# Side-chain requirements of a nanobody against a Paenibacillus PqqD family protein

The site on this PqqD family protein from Paenibacillus posed a mixed chemical problem. Nonpolar and charged side chains lay together along a helix, beside loops whose backbone offered hydrogen bonds, so a binder had to cover hydrophobic surface without stranding polar groups. All structures and binding effects described here were computational predictions, not measurements.

Target sequence: MKLISGFSLRTIADSRVVVPVGETTINFKGMITLNGSGAFLWEQLGTDKTETELVLALQDEYEIDEQTALLDVKQFVEVLSRAGFLQ

Starting nanobody: EVQLVESGGGLVQPGGSLRLSCAASGRTDNVFFMGWYRQAPGKGRELVAGINLVRDRTGYADSVKGRFTISRDNAKNTLYLQMNSLRPEDTAVYYCAFESIDLASPSNEALLYWGQGTLVTVSS

Predicted starting complex, target first:
Amino acid sequence: MKLISGFSLRTIADSRVVVPVGETTINFKGMITLNGSGAFLWEQLGTDKTETELVLALQDEYEIDEQTALLDVKQFVEVLSRAGFLQ
Amino acid sequence: EVQLVESGGGLVQPGGSLRLSCAASGRTDNVFFMGWYRQAPGKGRELVAGINLVRDRTGYADSVKGRFTISRDNAKNTLYLQMNSLRPEDTAVYYCAFESIDLASPSNEALLYWGQGTLVTVSS
């Protein structure tokens, strides 16, 4: 799984925010604020990743158990997939 | 914090036309989907037409293709459904729905907002 093109992750003040870039700005004018783990997972998905690779990356970055990491990854990926952010 | 108000429903004869409007207020900058759903008496709510803003794609239920057209204004605060060649089976309460992404909260969820609905009756 990998992010589509047309969006960029920025830091605005103390917030991590996904904004449209290029031709995407014609149809999508909004922006999406991410929490810290969401921004981390967004950056990981700049390259192709499996669910297992995302879970391992999240555990390496944070002190959380596998079950918590798996739930967080599944929820994040499900929302991105439904909204259309994943290839 | 999106409020949606539908209008334009009413009684129309088979073969007639109606235009539904959905006025949105509140925060809409994180909305990724805008759609019209309908619910006939005793049936589940079904998607009629929708726009995905991330993918810039429009979709229709097979039952309305070629007869219904979804659109939005340039300010993107109003969603429309043009309904032509109406049939008795199109009789339903029509709901406007917007879907937003909330990735700042720990739950990482899409939030679905509904209007109160507008009744469309197609009858001779």

Residues were numbered sequentially along each chain, not by an antibody scheme. Each mutant was built from, and compared with, the parent sequence, meaning the best design up to that point.

## Asn108→Pro

Asn108, in the binder's CDR3, only grazed target Asn35, Gln75, Phe76 and Val79. Its mutation to proline was predicted to strengthen binding, and the mutant became the parent sequence. Pro108 packed against target Gln75, Phe76 and Val79, while binder Leu103 reached target Leu80. The nonpolar ring probably suited this helical face better than an amide, and may also have stiffened the loop.

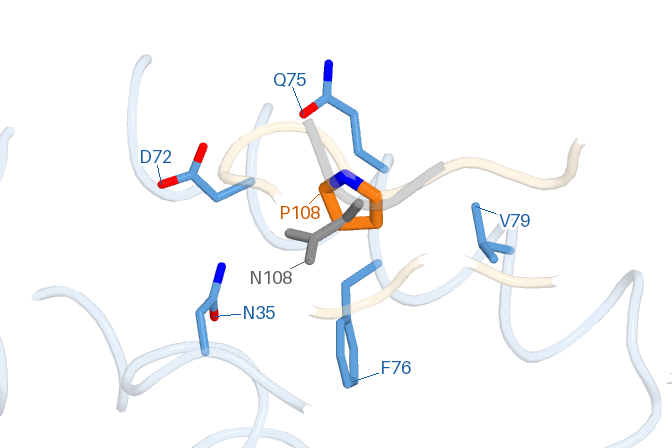
Asn108→Pro beside target Gln75, Phe76 and Val79, with the old side chain gray, the new one orange and target residues blue. Dashes in these pictures mark polar contacts in a single prediction; a bond that most other predictions lack is treated as absent in the text.

## Ser107→Arg and Ala110→Ile

In CDR3, Ser107 had brushed target Gln75, and Ala110 had brushed target Val79 and Arg82. Against the parent sequence, the double mutant won on predicted binding and was carried forward. Arg107 remained peripheral, but Ile110 packed on target Val79 and Arg82, as some neighboring binder contacts with them lapsed. Coverage by the larger aliphatic group was a plausible cause, although neither mutation was tested alone.

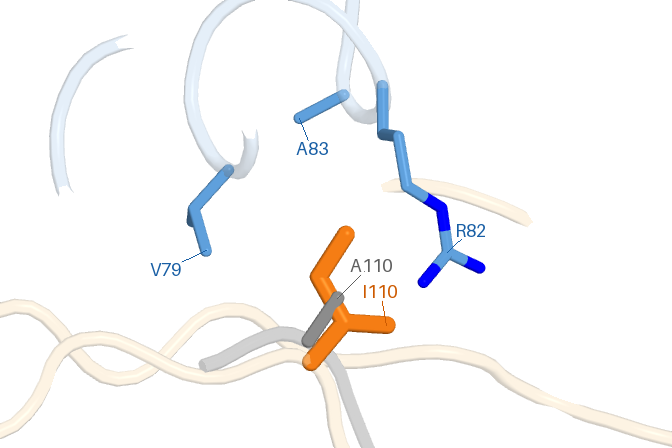
Ala110→Ile beside target Val79, Arg82 and Ala83.

## Glu99→Ser and Ile101→Phe

Glu99 of CDR3 formed a salt bridge with target Arg82, and Ile101 lay against target Ile32, Val79 and Phe85. Modelled binding moved downward after these mutations, and both were dropped. Ser99 made no lasting contact, Phe101 exchanged target Val79 for Phe28, and binder Asp29 lost its backbone hydrogen bond to target Met31. The missing charge or the bulkier ring could each have been responsible.

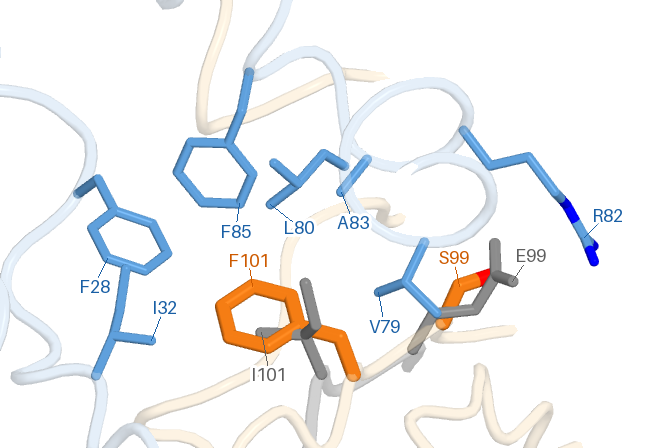
Ile101→Phe and Glu99→Ser near target Phe28, Ile32, Val79, Arg82 and Phe85.

## Ile101→Val, Ala104→Gly and Glu109→Lys

Ile101 was next shortened, together with mutations at binder Ala104, which rested on target Thr33 and hydrogen-bonded to it and Asn35, and Glu109, which skimmed target Val79. The combination was predicted to weaken binding and was not retained. Val101 reached only target Ile32, Gly104 kept only the backbone bond to Thr33, and Lys109 stayed marginal. Reduced nonpolar packing offered a likely explanation.

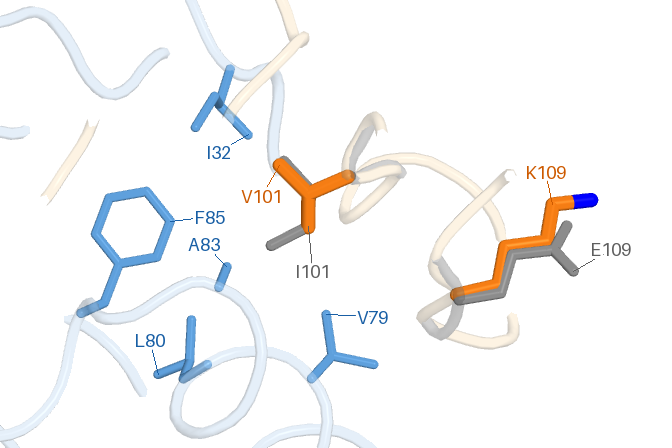
Ile101→Val and Glu109→Lys near target Ile32, Val79 and Phe85.

## Asp29→Tyr and Phe32→Gly

In CDR1, Asp29 paired its backbone with that of target Met31, and Phe32 covered target Ala83. This mutant lost heavily to the parent sequence on predicted binding. Tyr29 held no stable contact, Gly32 merely approached target Phe28, and binder Ile101 shifted from target Val79 to Ala83. Removing the ring may have let CDR3 slip, but the effects could not be separated.

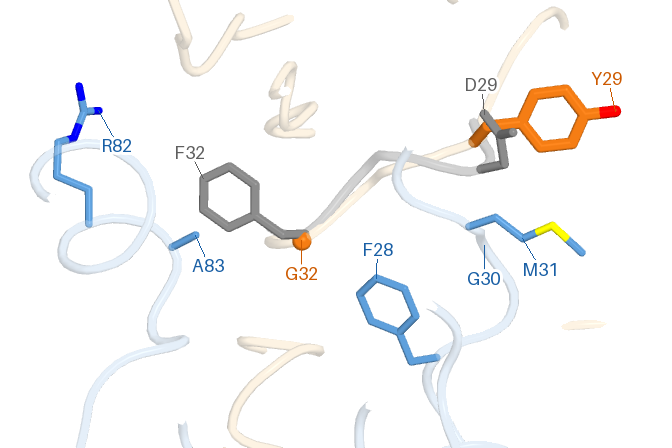
Asp29→Tyr and Phe32→Gly near target Phe28, Met31 and Ala83.

## Asp56→Gly, Arg107→Lys and Glu109→Lys

Asp56 of CDR2 packed on and hydrogen-bonded to target Asn27, while in CDR3 Arg107 and Glu109 lay loosely by target Gln75 and Val79, respectively. Computed binding moved upward, and all three mutations entered the parent sequence. Gly56 largely gave up target Asn27, Lys107 settled onto target Gln75, and Lys109 remained at the margin. The new packing or the added positive charge might have helped, but the contacts singled out no cause.

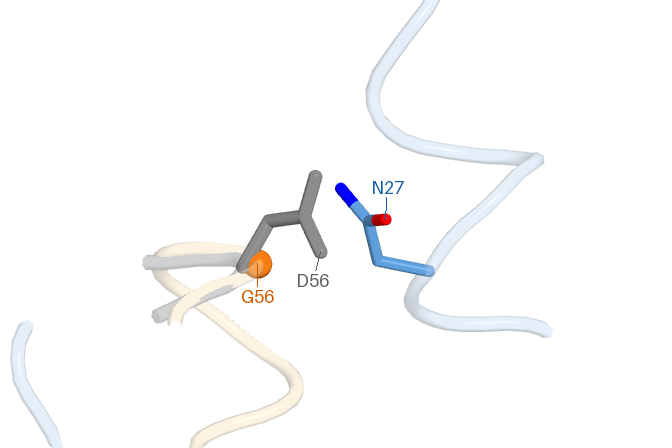
Asp56→Gly beside target Asn27.

## Ile110→Trp

Binder Ile110 rested on target Val79 and Arg82. Tryptophan here was predicted to weaken binding, so isoleucine stayed. Trp110 kept those partners and added target Glu78, so lost contacts did not explain the result. The broad indole may have fitted less well, or shielded the glutamate from water.

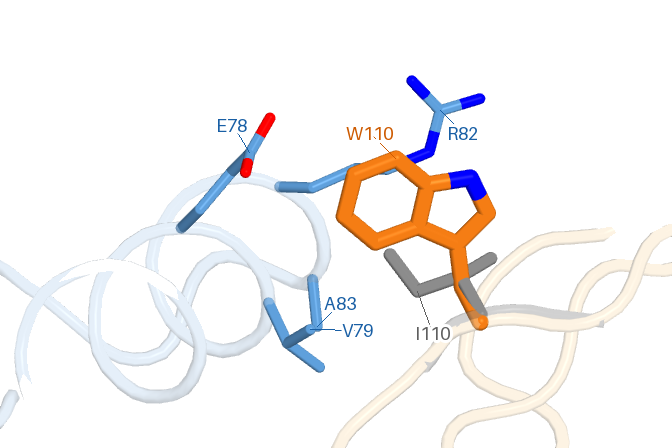
Ile110→Trp beside target Glu78, Val79 and Arg82.

## Ile101→Leu, Leu103→Lys and Pro108→Leu

Binder Leu103 packed among target Ile32, Leu34, Phe76 and Leu80 and paired its backbone with Asn35, while binder Ile101 and Pro108 both met target Val79. The triple mutant fell far behind on predicted binding and was set aside. Lys103 left the hydrophobic cluster, Leu101 lost target Val79, and Leu108 traded target Gln75 for Leu34. The complex rearranged, breaking the backbone bonds to target Met31 and Thr33 despite a new salt bridge from binder Lys107 to target Asp72. The cost of burying a charge at position 103 was a likely contributor.

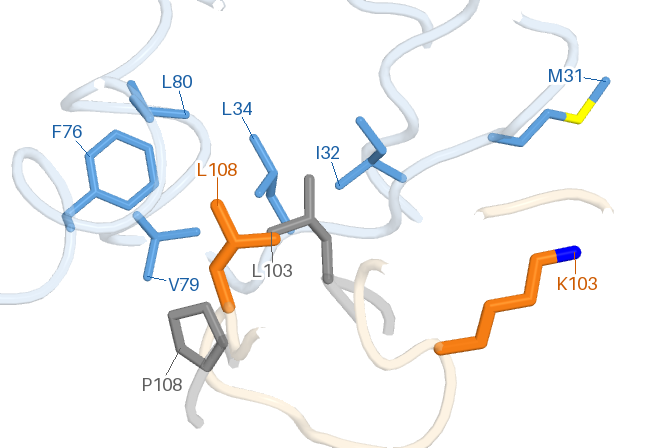
Leu103→Lys and Pro108→Leu near target Ile32, Leu34, Phe76, Val79 and Leu80, with the old binder laid onto the new pose.

## Arg27→Phe and Ser105→Ile

Arg27 of CDR1 had no persistent partner, and Ser105 of CDR3 made a backbone hydrogen bond to target Asn35. Modelled binding declined with these mutations, and neither was kept. Phe27 also found no partner, whereas Ile105 packed on target Ser37, Gly38, Leu41, Asp72 and Phe76. Binder Leu103 and Ala104 lost their backbone pairing with target Asn35 and Thr33, suggesting that the larger side chain had pulled the loop out of register.

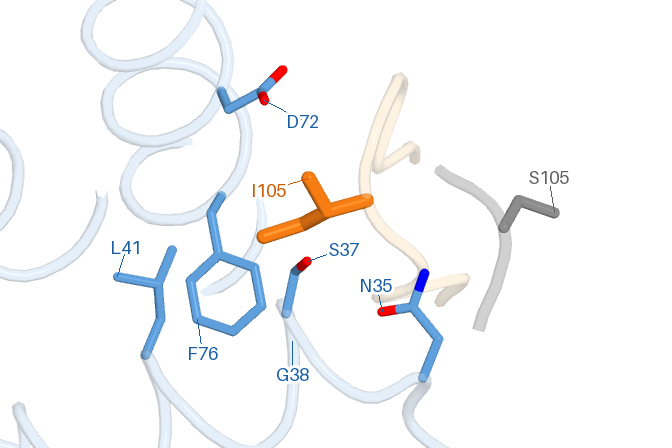
Ser105→Ile near target Asn35, Leu41, Asp72 and Phe76, with the old binder laid onto the new pose.

## Phe32→Lys

Binder Phe32 lay over target Ala83. Its mutation to lysine was predicted to weaken binding greatly and was discarded. Lys32 still reached target Ala83, but the salt bridge between binder Glu99 and target Arg82 disappeared. The new positive charge probably repelled the arginine or competed for the glutamate.

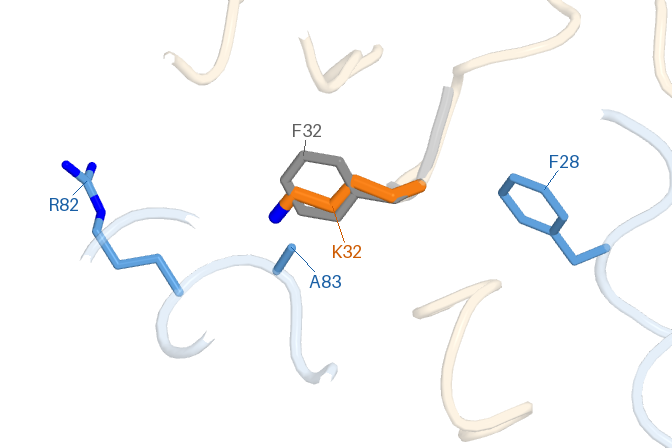
Phe32→Lys near target Phe28, Arg82 and Ala83.

## Gly56→Glu and Ser105→Phe

Binder Gly56 scarcely met target Asn27, and Ser105 was held by its backbone bond to target Asn35. Against the parent sequence, the pair lost by a wide margin on predicted binding. Glu56 hydrogen-bonded to target Asn27, and Phe105 spread over a patch including target Leu41, Leu58 and Phe76. The backbone pairing of binder Leu103 and Ala104 again broke, which probably outweighed these gains.

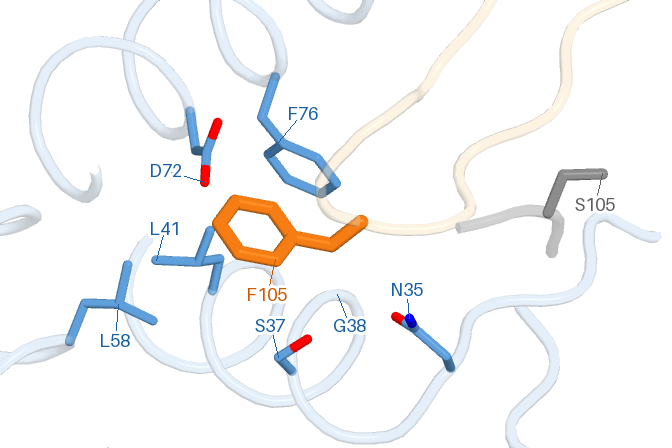
Ser105→Phe near target Ser37, Gly38, Leu41, Leu58 and Phe76, with the old binder laid onto the new pose.

## Ser105→Phe

Binder Ser105, beside target Asn35, was then mutated alone. Computed binding dropped steeply, and serine remained. Phe105 occupied much the same patch and the same backbone bonds were lost, so this mutation could account for the preceding result without Glu56. Both isoleucine and phenylalanine appeared to gain surface at the expense of loop alignment.

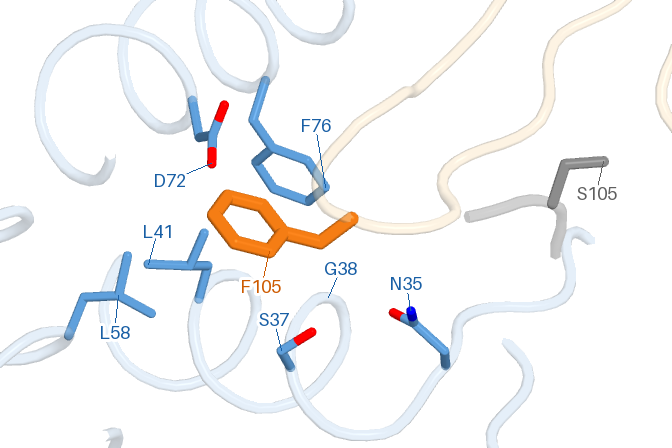
Ser105→Phe near target Asn35, Leu41, Leu58, Asp72 and Phe76, with the old binder laid onto the new pose.

## Arg27→Lys, Asp29→His and Leu103→Thr

Binder Arg27 was unengaged, Asp29 bonded to the backbone of target Met31, and Leu103 filled the target's hydrophobic cluster. Together these mutations were predicted to weaken binding sharply, and none was adopted. Lys27 stayed free, His29 paired with target Gly30 instead, and Thr103 reached only target Ile32 and Thr33. Backbone bonds from binder residues 103 to 105 were lost. Threonine was probably too short and polar to anchor the loop, though its effect was not isolated.

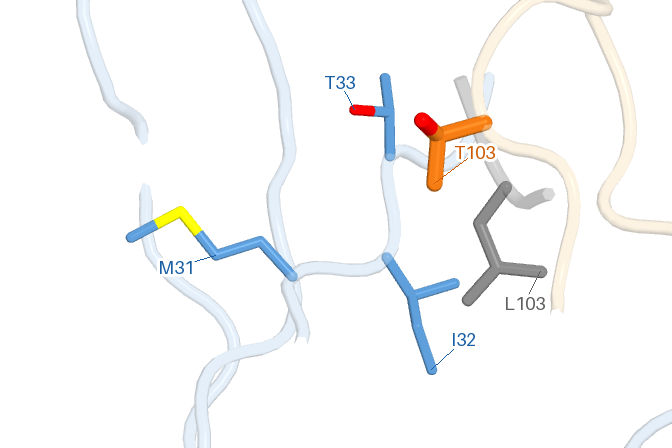
Leu103→Thr near target Met31, Ile32 and Thr33, with the old binder laid onto the new pose.

## Ile101→Asn

Binder Ile101 spanned target Ile32, Val79 and Phe85. With asparagine there, the mutant lost badly on predicted binding and was abandoned. Asn101 made only glancing contact with those residues. Because the two side chains are similar in size, polarity was the likely problem, as an amide sheds water at a cost that nonpolar neighbors cannot repay.

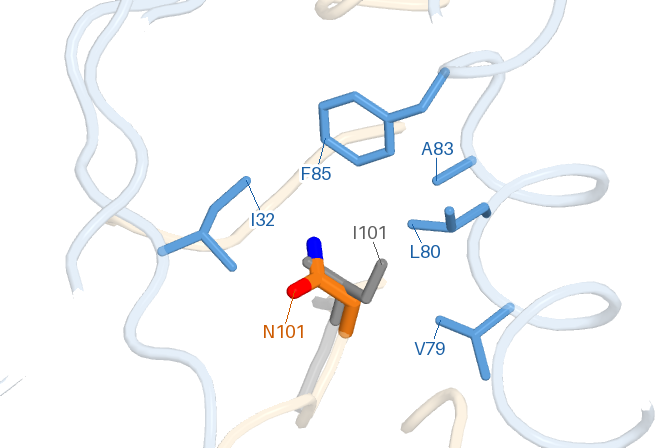
Ile101→Asn among target Ile32, Val79 and Phe85.

## Val54→Ile

Val54 of CDR2 packed against target Phe7, Gly84 and Phe85. Modelled binding moved neither clearly up nor down with isoleucine, and the parent sequence stood. Ile54 kept these contacts and added target Phe28, so the site apparently had room for the extra carbon without rewarding it.

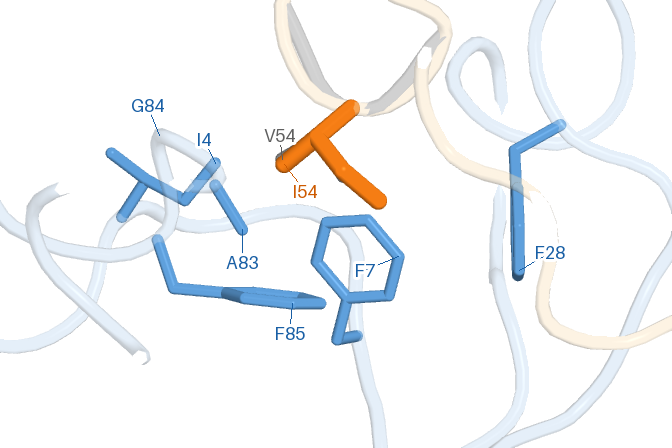
Val54→Ile among target Phe7, Phe28, Gly84 and Phe85.

## Gly56→Asp

Binder Gly56 lay just within reach of target Asn27. Restoring aspartate was predicted to leave binding about as it was, and glycine was kept. Asp56 regained its packing and hydrogen bond with target Asn27, perhaps merely replacing water. The earlier gain that accompanied Asp56→Gly therefore probably came from Lys107, Lys109 or both.

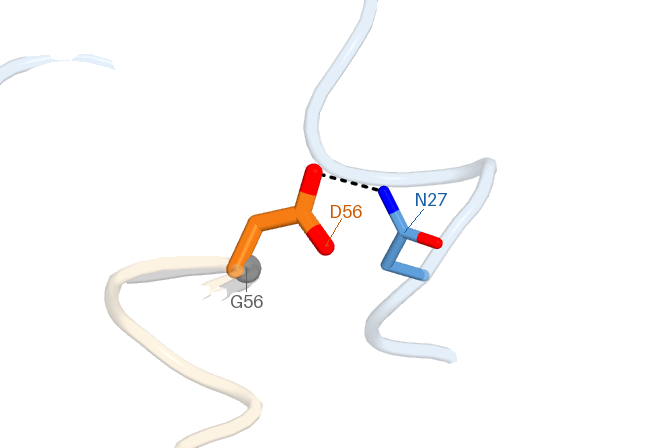
Gly56→Asp beside target Asn27.

## The resulting design and the demands of the site

The best design carried Asp56→Gly, Ser107→Lys, Asn108→Pro, Glu109→Lys and Ala110→Ile. It was predicted to bind far better than the starting nanobody, with a confidently modelled interface.

Final sequence: EVQLVESGGGLVQPGGSLRLSCAASGRTDNVFFMGWYRQAPGKGRELVAGINLVRGRTGYADSVKGRFTISRDNAKNTLYLQMNSLRPEDTAVYYCAFESIDLASPKPKILLYWGQGTLVTVSS

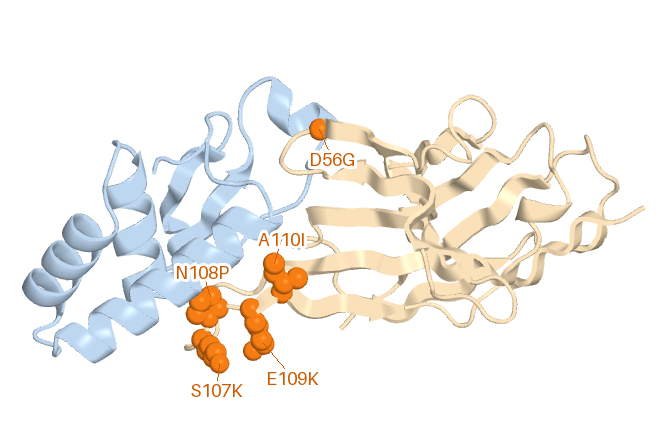
The whole final complex, with the target pale blue, the binder pale orange and side chains that differ from the start as orange spheres.

The predictions favored a CDR3 with an aliphatic core: Ile101 against target Ile32, Val79 and Phe85, and Leu103 among target Ile32, Leu34, Phe76 and Leu80. A small residue at binder position 105 appeared to preserve the backbone pairing with target Thr33 and Asn35. Along the target helix, they favored compact nonpolar groups, Pro108 and Ile110, with lysines alongside. Binder Phe32 on target Ala83 and the bridge from binder Glu99 to target Arg82 seemed worth keeping, whereas CDR2 tolerated valine or isoleucine at 54 and glycine or aspartate at 56.

They disfavored polar groups at binder position 101 and probably 103, positive charge at 32, bulk at 105 and tryptophan at 110. Additional contacts did not improve predicted binding when they came at the cost of the loop's backbone pairing.